# Mutating a minibinder against a histidine kinase

The target is a histidine kinase from Burkholderiaceae, possibly just one domain of it.

Target sequence: MANLVVVDDEPLVTDFLKFLLQDLGHVVHAASNGADGLQTIQRIRPSLVVTDFMMPVSSGVDLARALSGDDDFRRIPIVLCSAAPHAIDPADRALFAAILQKPYPPYRLIELVTLHVERGGAGLRGQP

Starting minibinder, 85 residues: MRRRRRRRRRSRRRRRRFLLLLLGFFYIQFLIQLRYFINKLRENGDDPEAVREIIEELGELFENYAEQSLELREKFYEELEEEEE

The predicted pose of the binder on its target:
Amino acid sequence: MANLVVVDDEPLVTDFLKFLLQDLGHVVHAASNGADGLQTIQRIRPSLVVTDFMMPVSSGVDLARALSGDDDFRRIPIVLCSAAPHAIDPADRALFAAILQKPYPPYRLIELVTLHVERGGAGLRGQP
Amino acid sequence: MRRRRRRRRRSRRRRRRFLLLLLGFFYIQFLIQLRYFINKLRENGDDPEAVREIIEELGELFENYAEQSLELREKFYEELEEEEE
């Protein structure tokens, strides 16, 4: 069980992801753009973020850059979902724990969430 | 013995419903991406290089869709075969 943040401007996507991940026992918080996503992440301090790339107002890359510049949030793993992952600037790819090409089989997202929630728990033990 | 069979049936029914939801979401993602690329084509129809790039991306979308749909369908068939035994 973990707190997750999902950022996507398509309500069908956020509704499905909330249903899917909450059925697996997680608490899911949704935002519809990068700016709202940033505020939500700062409030919730989630174990993992799943974000779309192309969103109005603020992109998933803009969101990841903002988090990487903040000592309190830069360690949160971020999964990026992109229609064109090859178009992502190589320098920006390092911001993400994983990049999924849309459409992706949802079990791949479930695997990534499970992996990084478990690793997040192990990383928390290593904290001073 | 009768309780074990009942639990297996309930577990398999929940798993089938879950797999169907996964399949539905995968197809909805495809439709959303298709709409996105069609809109890009409309917005960039006057630029031959942009059009060529969008057509290439559409080709990749269909190829990825075909590969992932097959994989997802195979997982669904595997679940059905387990129920028959």

The site joins a hydrophobic helical patch on the target (L12, V13, F16, L17, L20) to a proline-rich stretch running from Q101 to Y107, with E10, M54 and A83 in nearby loops. The binder meets it with two helices.

Every structure and outcome here is a computational prediction, and none comes from an assay. Each mutant is compared with the parent sequence, the best so far, and replaces it only by outperforming it.

## F18M, L22F, Q29E and E60V

Keep or toss these mutations, binding-wise? Toss; predicted binding worsens. In the parent, binder F18 and L22 touch target L20, Q29 hydrogen-bonds to the backbone of target Y104, and E60 hardly reaches the target. The mutant cannot be placed reliably, so its contacts are unknown and no mutation can be singled out.

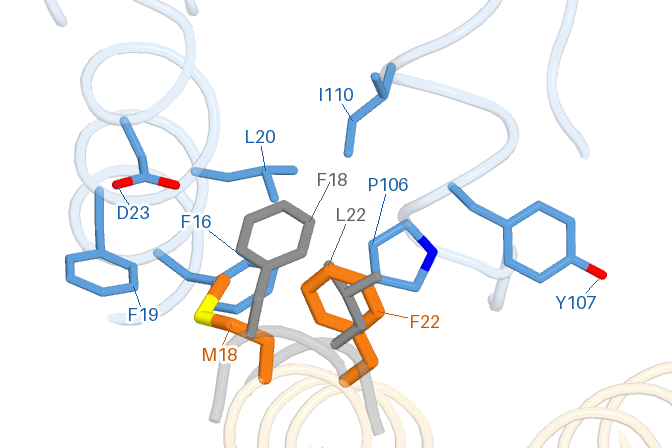
L22F and F18M near target F16, L20, P106 and I110, with old side chains gray, new ones orange and target residues blue. The close-ups each come from a single predicted structure, whose polar contacts are dashed; the discussion ignores those that don't recur across predictions.

## I28L

True or false: with I28L, the binder no longer binds as well as the parent sequence? False; it is predicted to bind about as well, and the parent stays. Leucine keeps isoleucine's contact with target F16 and adds L12. Either greasy side chain seems to suit this patch.

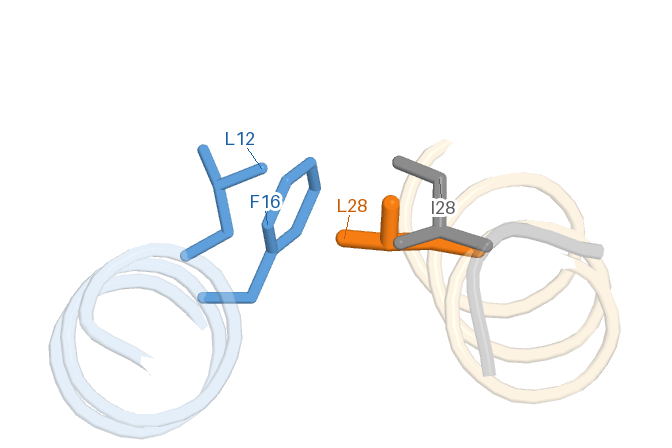
I28L beside target L12 and F16.

## E57D

Would you keep the E57D mutant or drop it? Either way; modelled binding hardly shifts, so E57 remains. This second-helix glutamate only grazes target A84, and the shorter aspartate has no lasting contact. There is probably little here to lose.

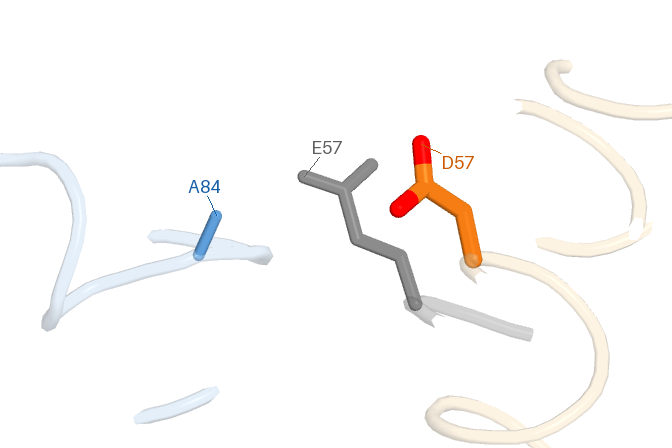
E57D near target A84.

## E71D

Keep or toss E71D? Either; predicted binding is essentially unaffected, and we retain E71. The glutamate rests against target Y107 and hydrogen-bonds to it, while aspartate, one carbon shorter, does neither. That bond appears dispensable.

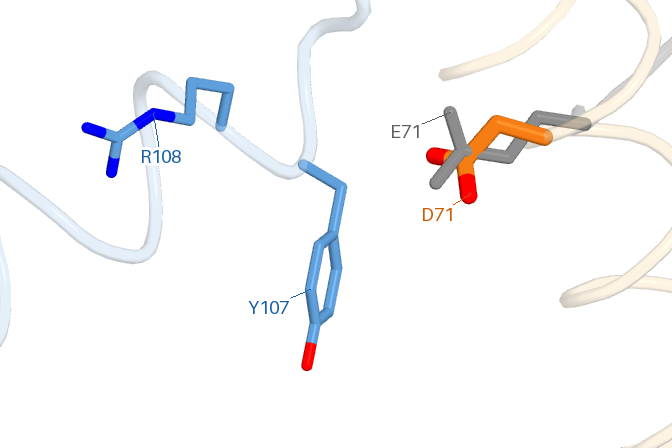
E71D near target Y107 and R108.

## L72M

True or false: L72M leaves the binder weaker than its parent? False; it is predicted to bind better and becomes the parent sequence. From the second helix, leucine touches only target Y107, whereas methionine also reaches P105 and P106. Its long, flexible chain plausibly fits these rings better than a branched one.

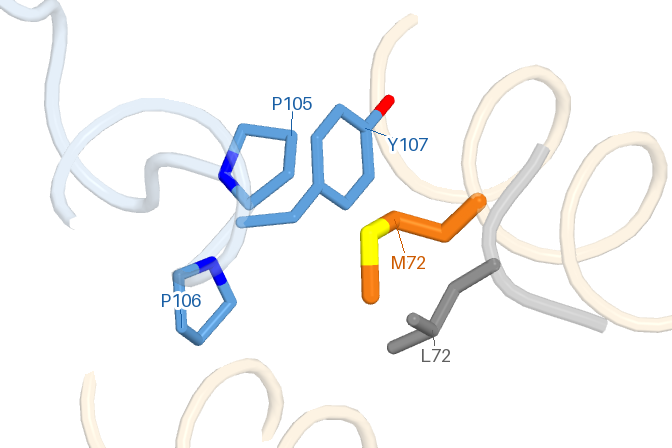
L72M with target P105, P106 and Y107.

## L22F

Would you keep L22F by itself or drop it? Either way; computed binding stays level, and L22 stays too. Phenylalanine preserves leucine's contacts with target L20 and P106 and adds Y107 and I110. Meanwhile, binder F18 loses L20 and I110, so gains and losses may cancel.

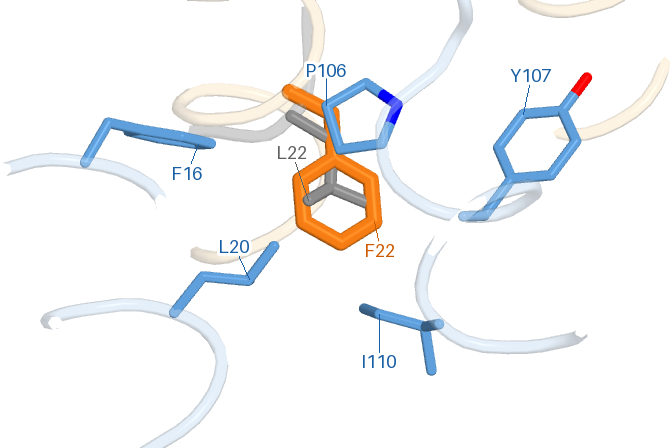
L22F among target F16, L20, P106, Y107 and I110.

## Q33E

Q33E: keep or toss? Keep; predicted binding improves, giving us a new parent. The first-helix glutamine lies against target K102. Glutamate, similar in shape but negatively charged, forms a salt bridge with that lysine and also touches A83. Charge pairing is the likely benefit.

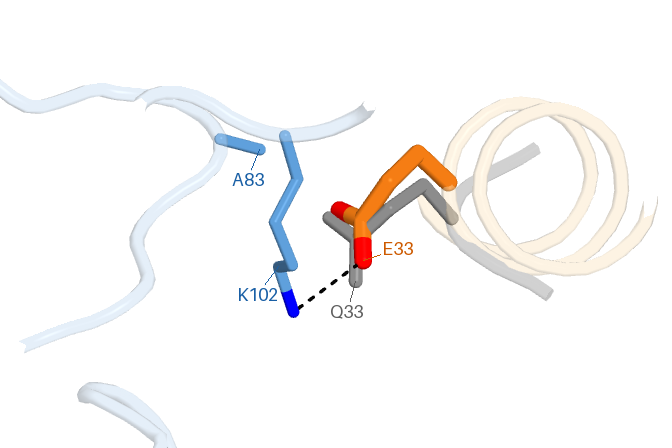
Q33E beside target A83 and K102.

## F26Y

True or false: with F26Y, the binder falls short of its parent? True; it is predicted to bind less well, so F26 remains. Both rings touch target P103 and Y104, and tyrosine adds P105. The contacts do not explain the loss, though the hydroxyl may be awkward to bury against prolines.

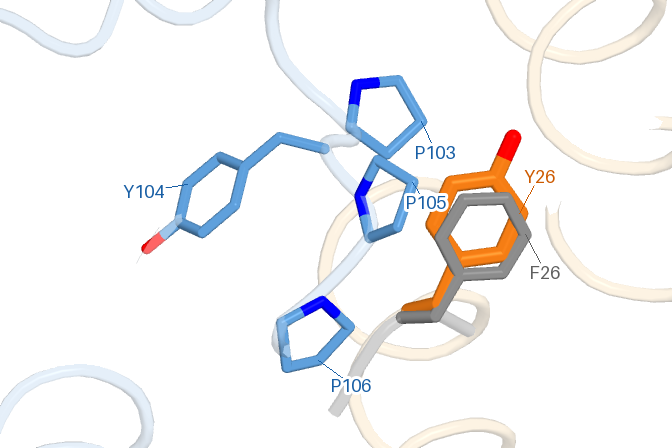
F26Y against the target stretch from P103 to P106.

## K75Q

Would you keep K75Q or drop it? Either way; predicted binding barely moves, and the parent stands. Lysine and glutamine both lean on target Y107, suggesting that the positive charge is unnecessary. Binder E71 loses its hydrogen bond to Y107, again without evident cost.

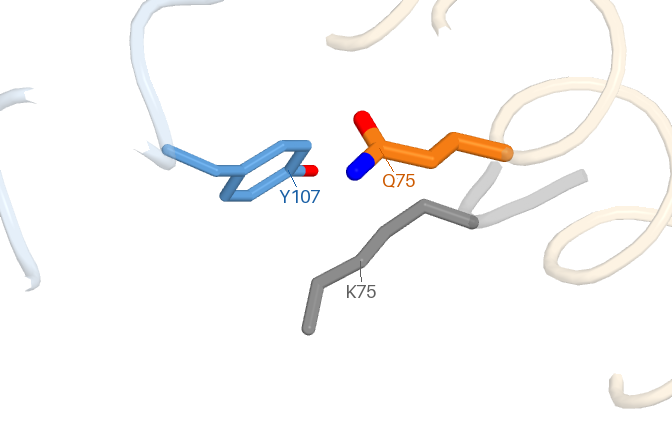
K75Q beside target Y107.

## F18Y, I32V, Q68I and E71I

Keep or toss this set? Toss; modelled binding worsens. Binder positions 18, 32 and 68 still touch target L20, E10 and P105, respectively. I71 only brushes target Y107, giving up glutamate's hydrogen bond there and its salt bridge with R108. Those losses might matter, but E71D was tolerated earlier, and the cause remains open.

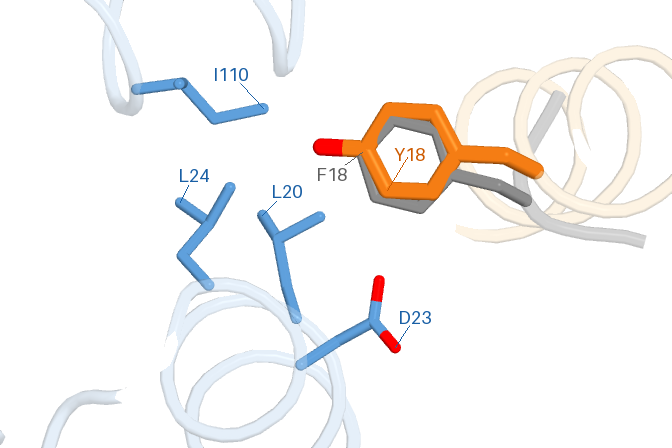
F18Y near target L20, D23, L24 and I110.

## R4F, R5A, G24R and N64Q

True or false: these mutations weaken binding? False; predicted binding improves, and all four enter the parent sequence. Binder positions 4, 5 and 24 make no lasting target contact before or after. At 64, asparagine hydrogen-bonds to the backbone of target K102 and P103, while the longer glutamine bonds to the backbone of Q101 and P103 and lies against both. That fit may help, although N64Q is not tested alone.

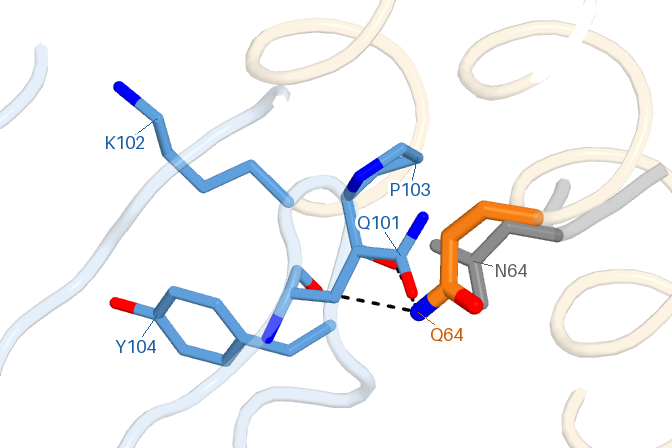
N64Q alongside target Q101, K102, P103 and Y104.

## L22F, I32Y, E33H and E60D

Would you keep this mutant or drop it? Drop it; predicted binding suffers badly, and no dependable bound structure emerges. E33H removes the charge paired with target K102, and I32Y adds bulk beside target E10. Both are suspects, though neither is isolated. L22F was tolerated alone, and binder E60 only skims the target.

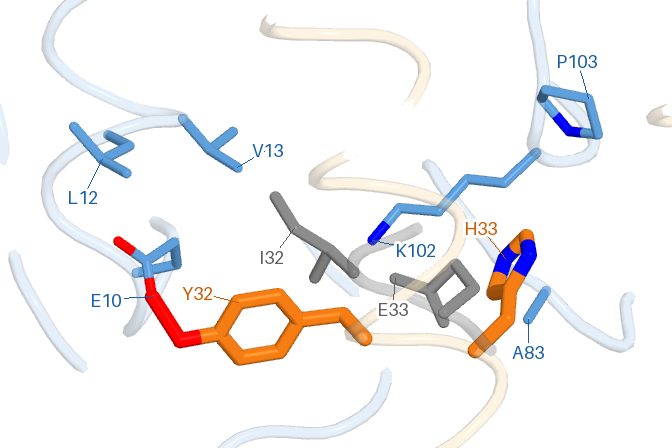
E33H and I32Y near target E10, V13, A83 and K102.

## Q64L

Keep or toss Q64L? Toss; computed binding worsens sharply. Leucine still touches target Q101 and P103 but cannot make glutamine's hydrogen bonds to their backbone. Covering polar backbone groups without giving them a partner is costly, and probably explains much of this drop.

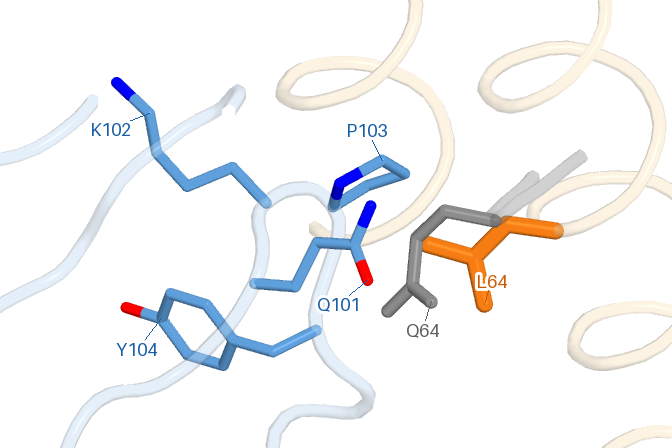
Q64L beside the target stretch from Q101 to Y104.

## F26L, E60N and Q68V

True or false: this mutant binds less well than its parent? False; it is predicted to bind better, and all three mutations carry forward. Binder L26 keeps phenylalanine's contacts with target P103 and Y104, V68 keeps glutamine's with P105, and N60 remains peripheral. Compact hydrophobic side chains may suit the proline rings, but the credit belongs to the set.

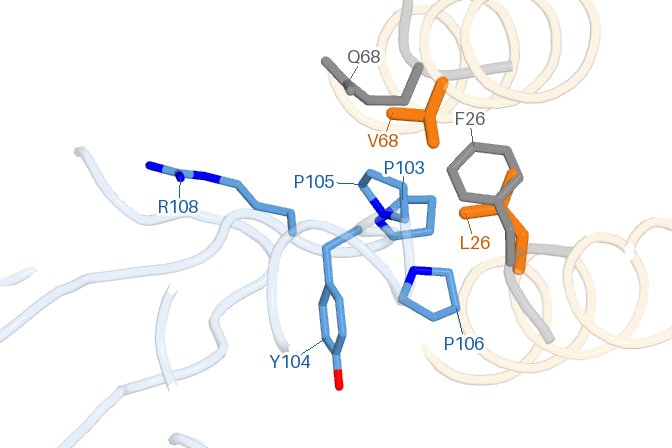
F26L and Q68V near target P103, Y104, P105 and P106.

## L21F

Would you keep L21F or drop it? Either way; predicted binding is about the same, so L21 remains. This first-helix leucine touches target F16, and phenylalanine reaches F19 as well. The extra aromatic contact brings no evident gain.

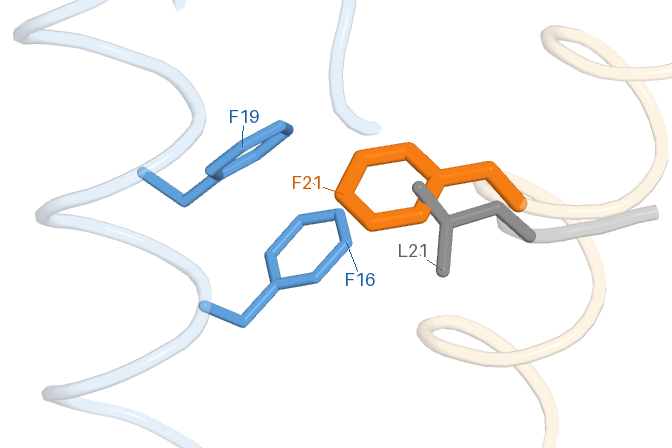
L21F beside target F16 and F19.

## I32S, Y36E and E71W

Keep or toss these three? Toss; predicted binding falls steeply, and the mutant's placement is uncertain. In the parent, binder I32 touches target E10, Y36 touches M54, and E71 hydrogen-bonds to Y107. Serine and glutamate offer less nonpolar surface, and tryptophan is bulky, but we cannot separate their effects.

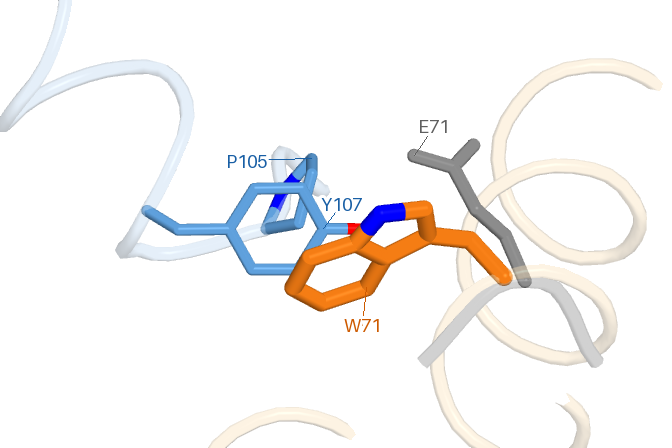
E71W near target P105 and Y107, with the mutant overlaid on the parent's pose.

## P48E

True or false: P48E costs the binder some affinity? False; predicted affinity is about equal, and the parent is retained. Neither proline nor glutamate at this second-helix position has lasting contact with the target, which fits the result.

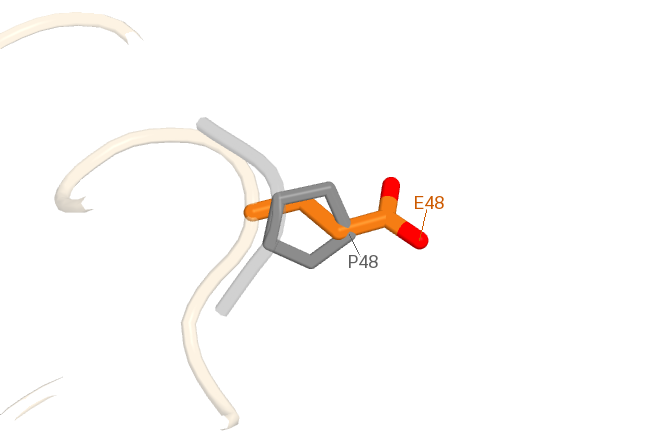
P48E, with no target residue close enough to draw.

## L26F, Q29S, N60K and Y65Q

Would you keep this combination or drop it? Drop it; modelled binding suffers greatly. Binder S29 loses glutamine's hydrogen bond to the target Y104 backbone and, like Q65, barely reaches P103, which Q29 and Y65 both covered. F26 retains P103 but loses Y104, and K60 loses a faint touch on Q101. Together, they seem to loosen the hold on this loop.

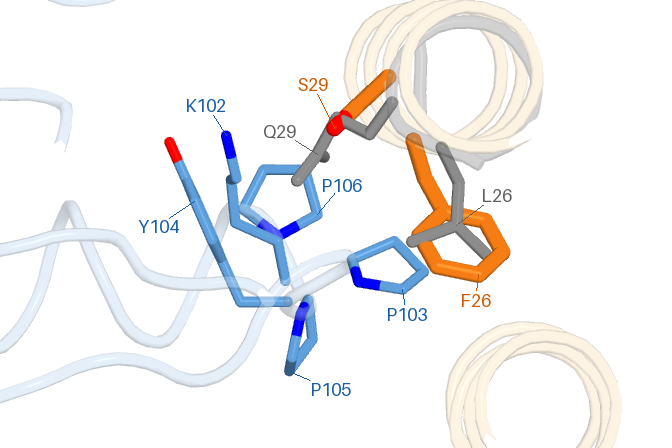
L26F and Q29S along the target stretch from K102 to P106.

## R2P, R6K and L21F

Keep or toss this trio? Either; predicted binding is practically unchanged, and the parent stays. Binder positions 2 and 6 have no lasting target contact in either form. F21 again adds target F19 to leucine's F16 contact without apparent benefit.

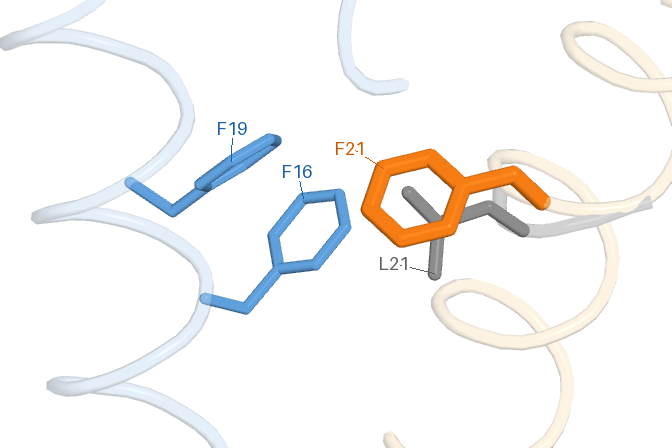
L21F with target F16 and F19.

## What this target wants

The best design carries R4F, R5A, G24R, F26L, Q33E, E60N, N64Q, Q68V and L72M. It is predicted to bind far better than the starting design, with a confidently modelled interface.

Final sequence: MRRFARRRRRSRRRRRRFLLLLLRFLYIQFLIELRYFINKLRENGDDPEAVREIIEELGNLFEQYAEVSLEMREKFYEELEEEEE

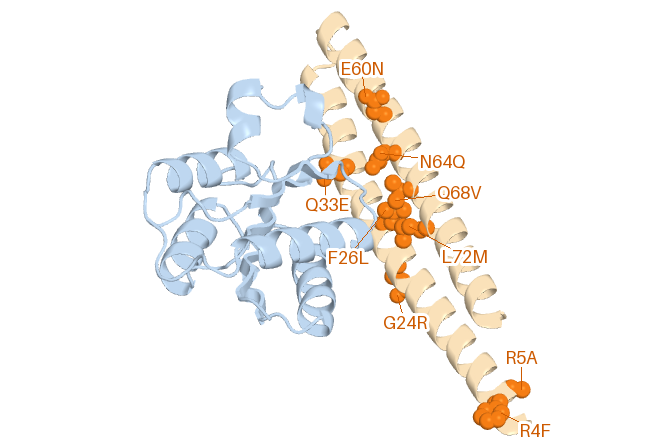
The final complex, with the target pale blue, the binder pale orange and side chains that differ from the start as orange spheres.

The predictions favor hydrophobic cover with a few well-placed polar groups. Binder L21, L22, F25 and I28 cover the target's helical patch around F16, although F25 is never varied. L26, Y65 and V68 lie along the target's P103 to P105 stretch, and flexible M72 spans P105 to Y107. Binder I32, Y36 and F37 meet target E10, M54 and A83.

Among polar residues, the predictions favor glutamate at binder position 33, pairing with target K102 despite nearby D52, and glutamine at 64, bonding to the target backbone. Binder Q29 also bonds to that backbone and looks worth preserving, though it is changed only alongside other residues.

They argue against leucine at 64 and tyrosine at 26 and, less certainly, against replacing I32. Larger rings at 21 or 22 add contacts without improving predicted binding, so matching the target's chemistry appears to matter more than touching more of it.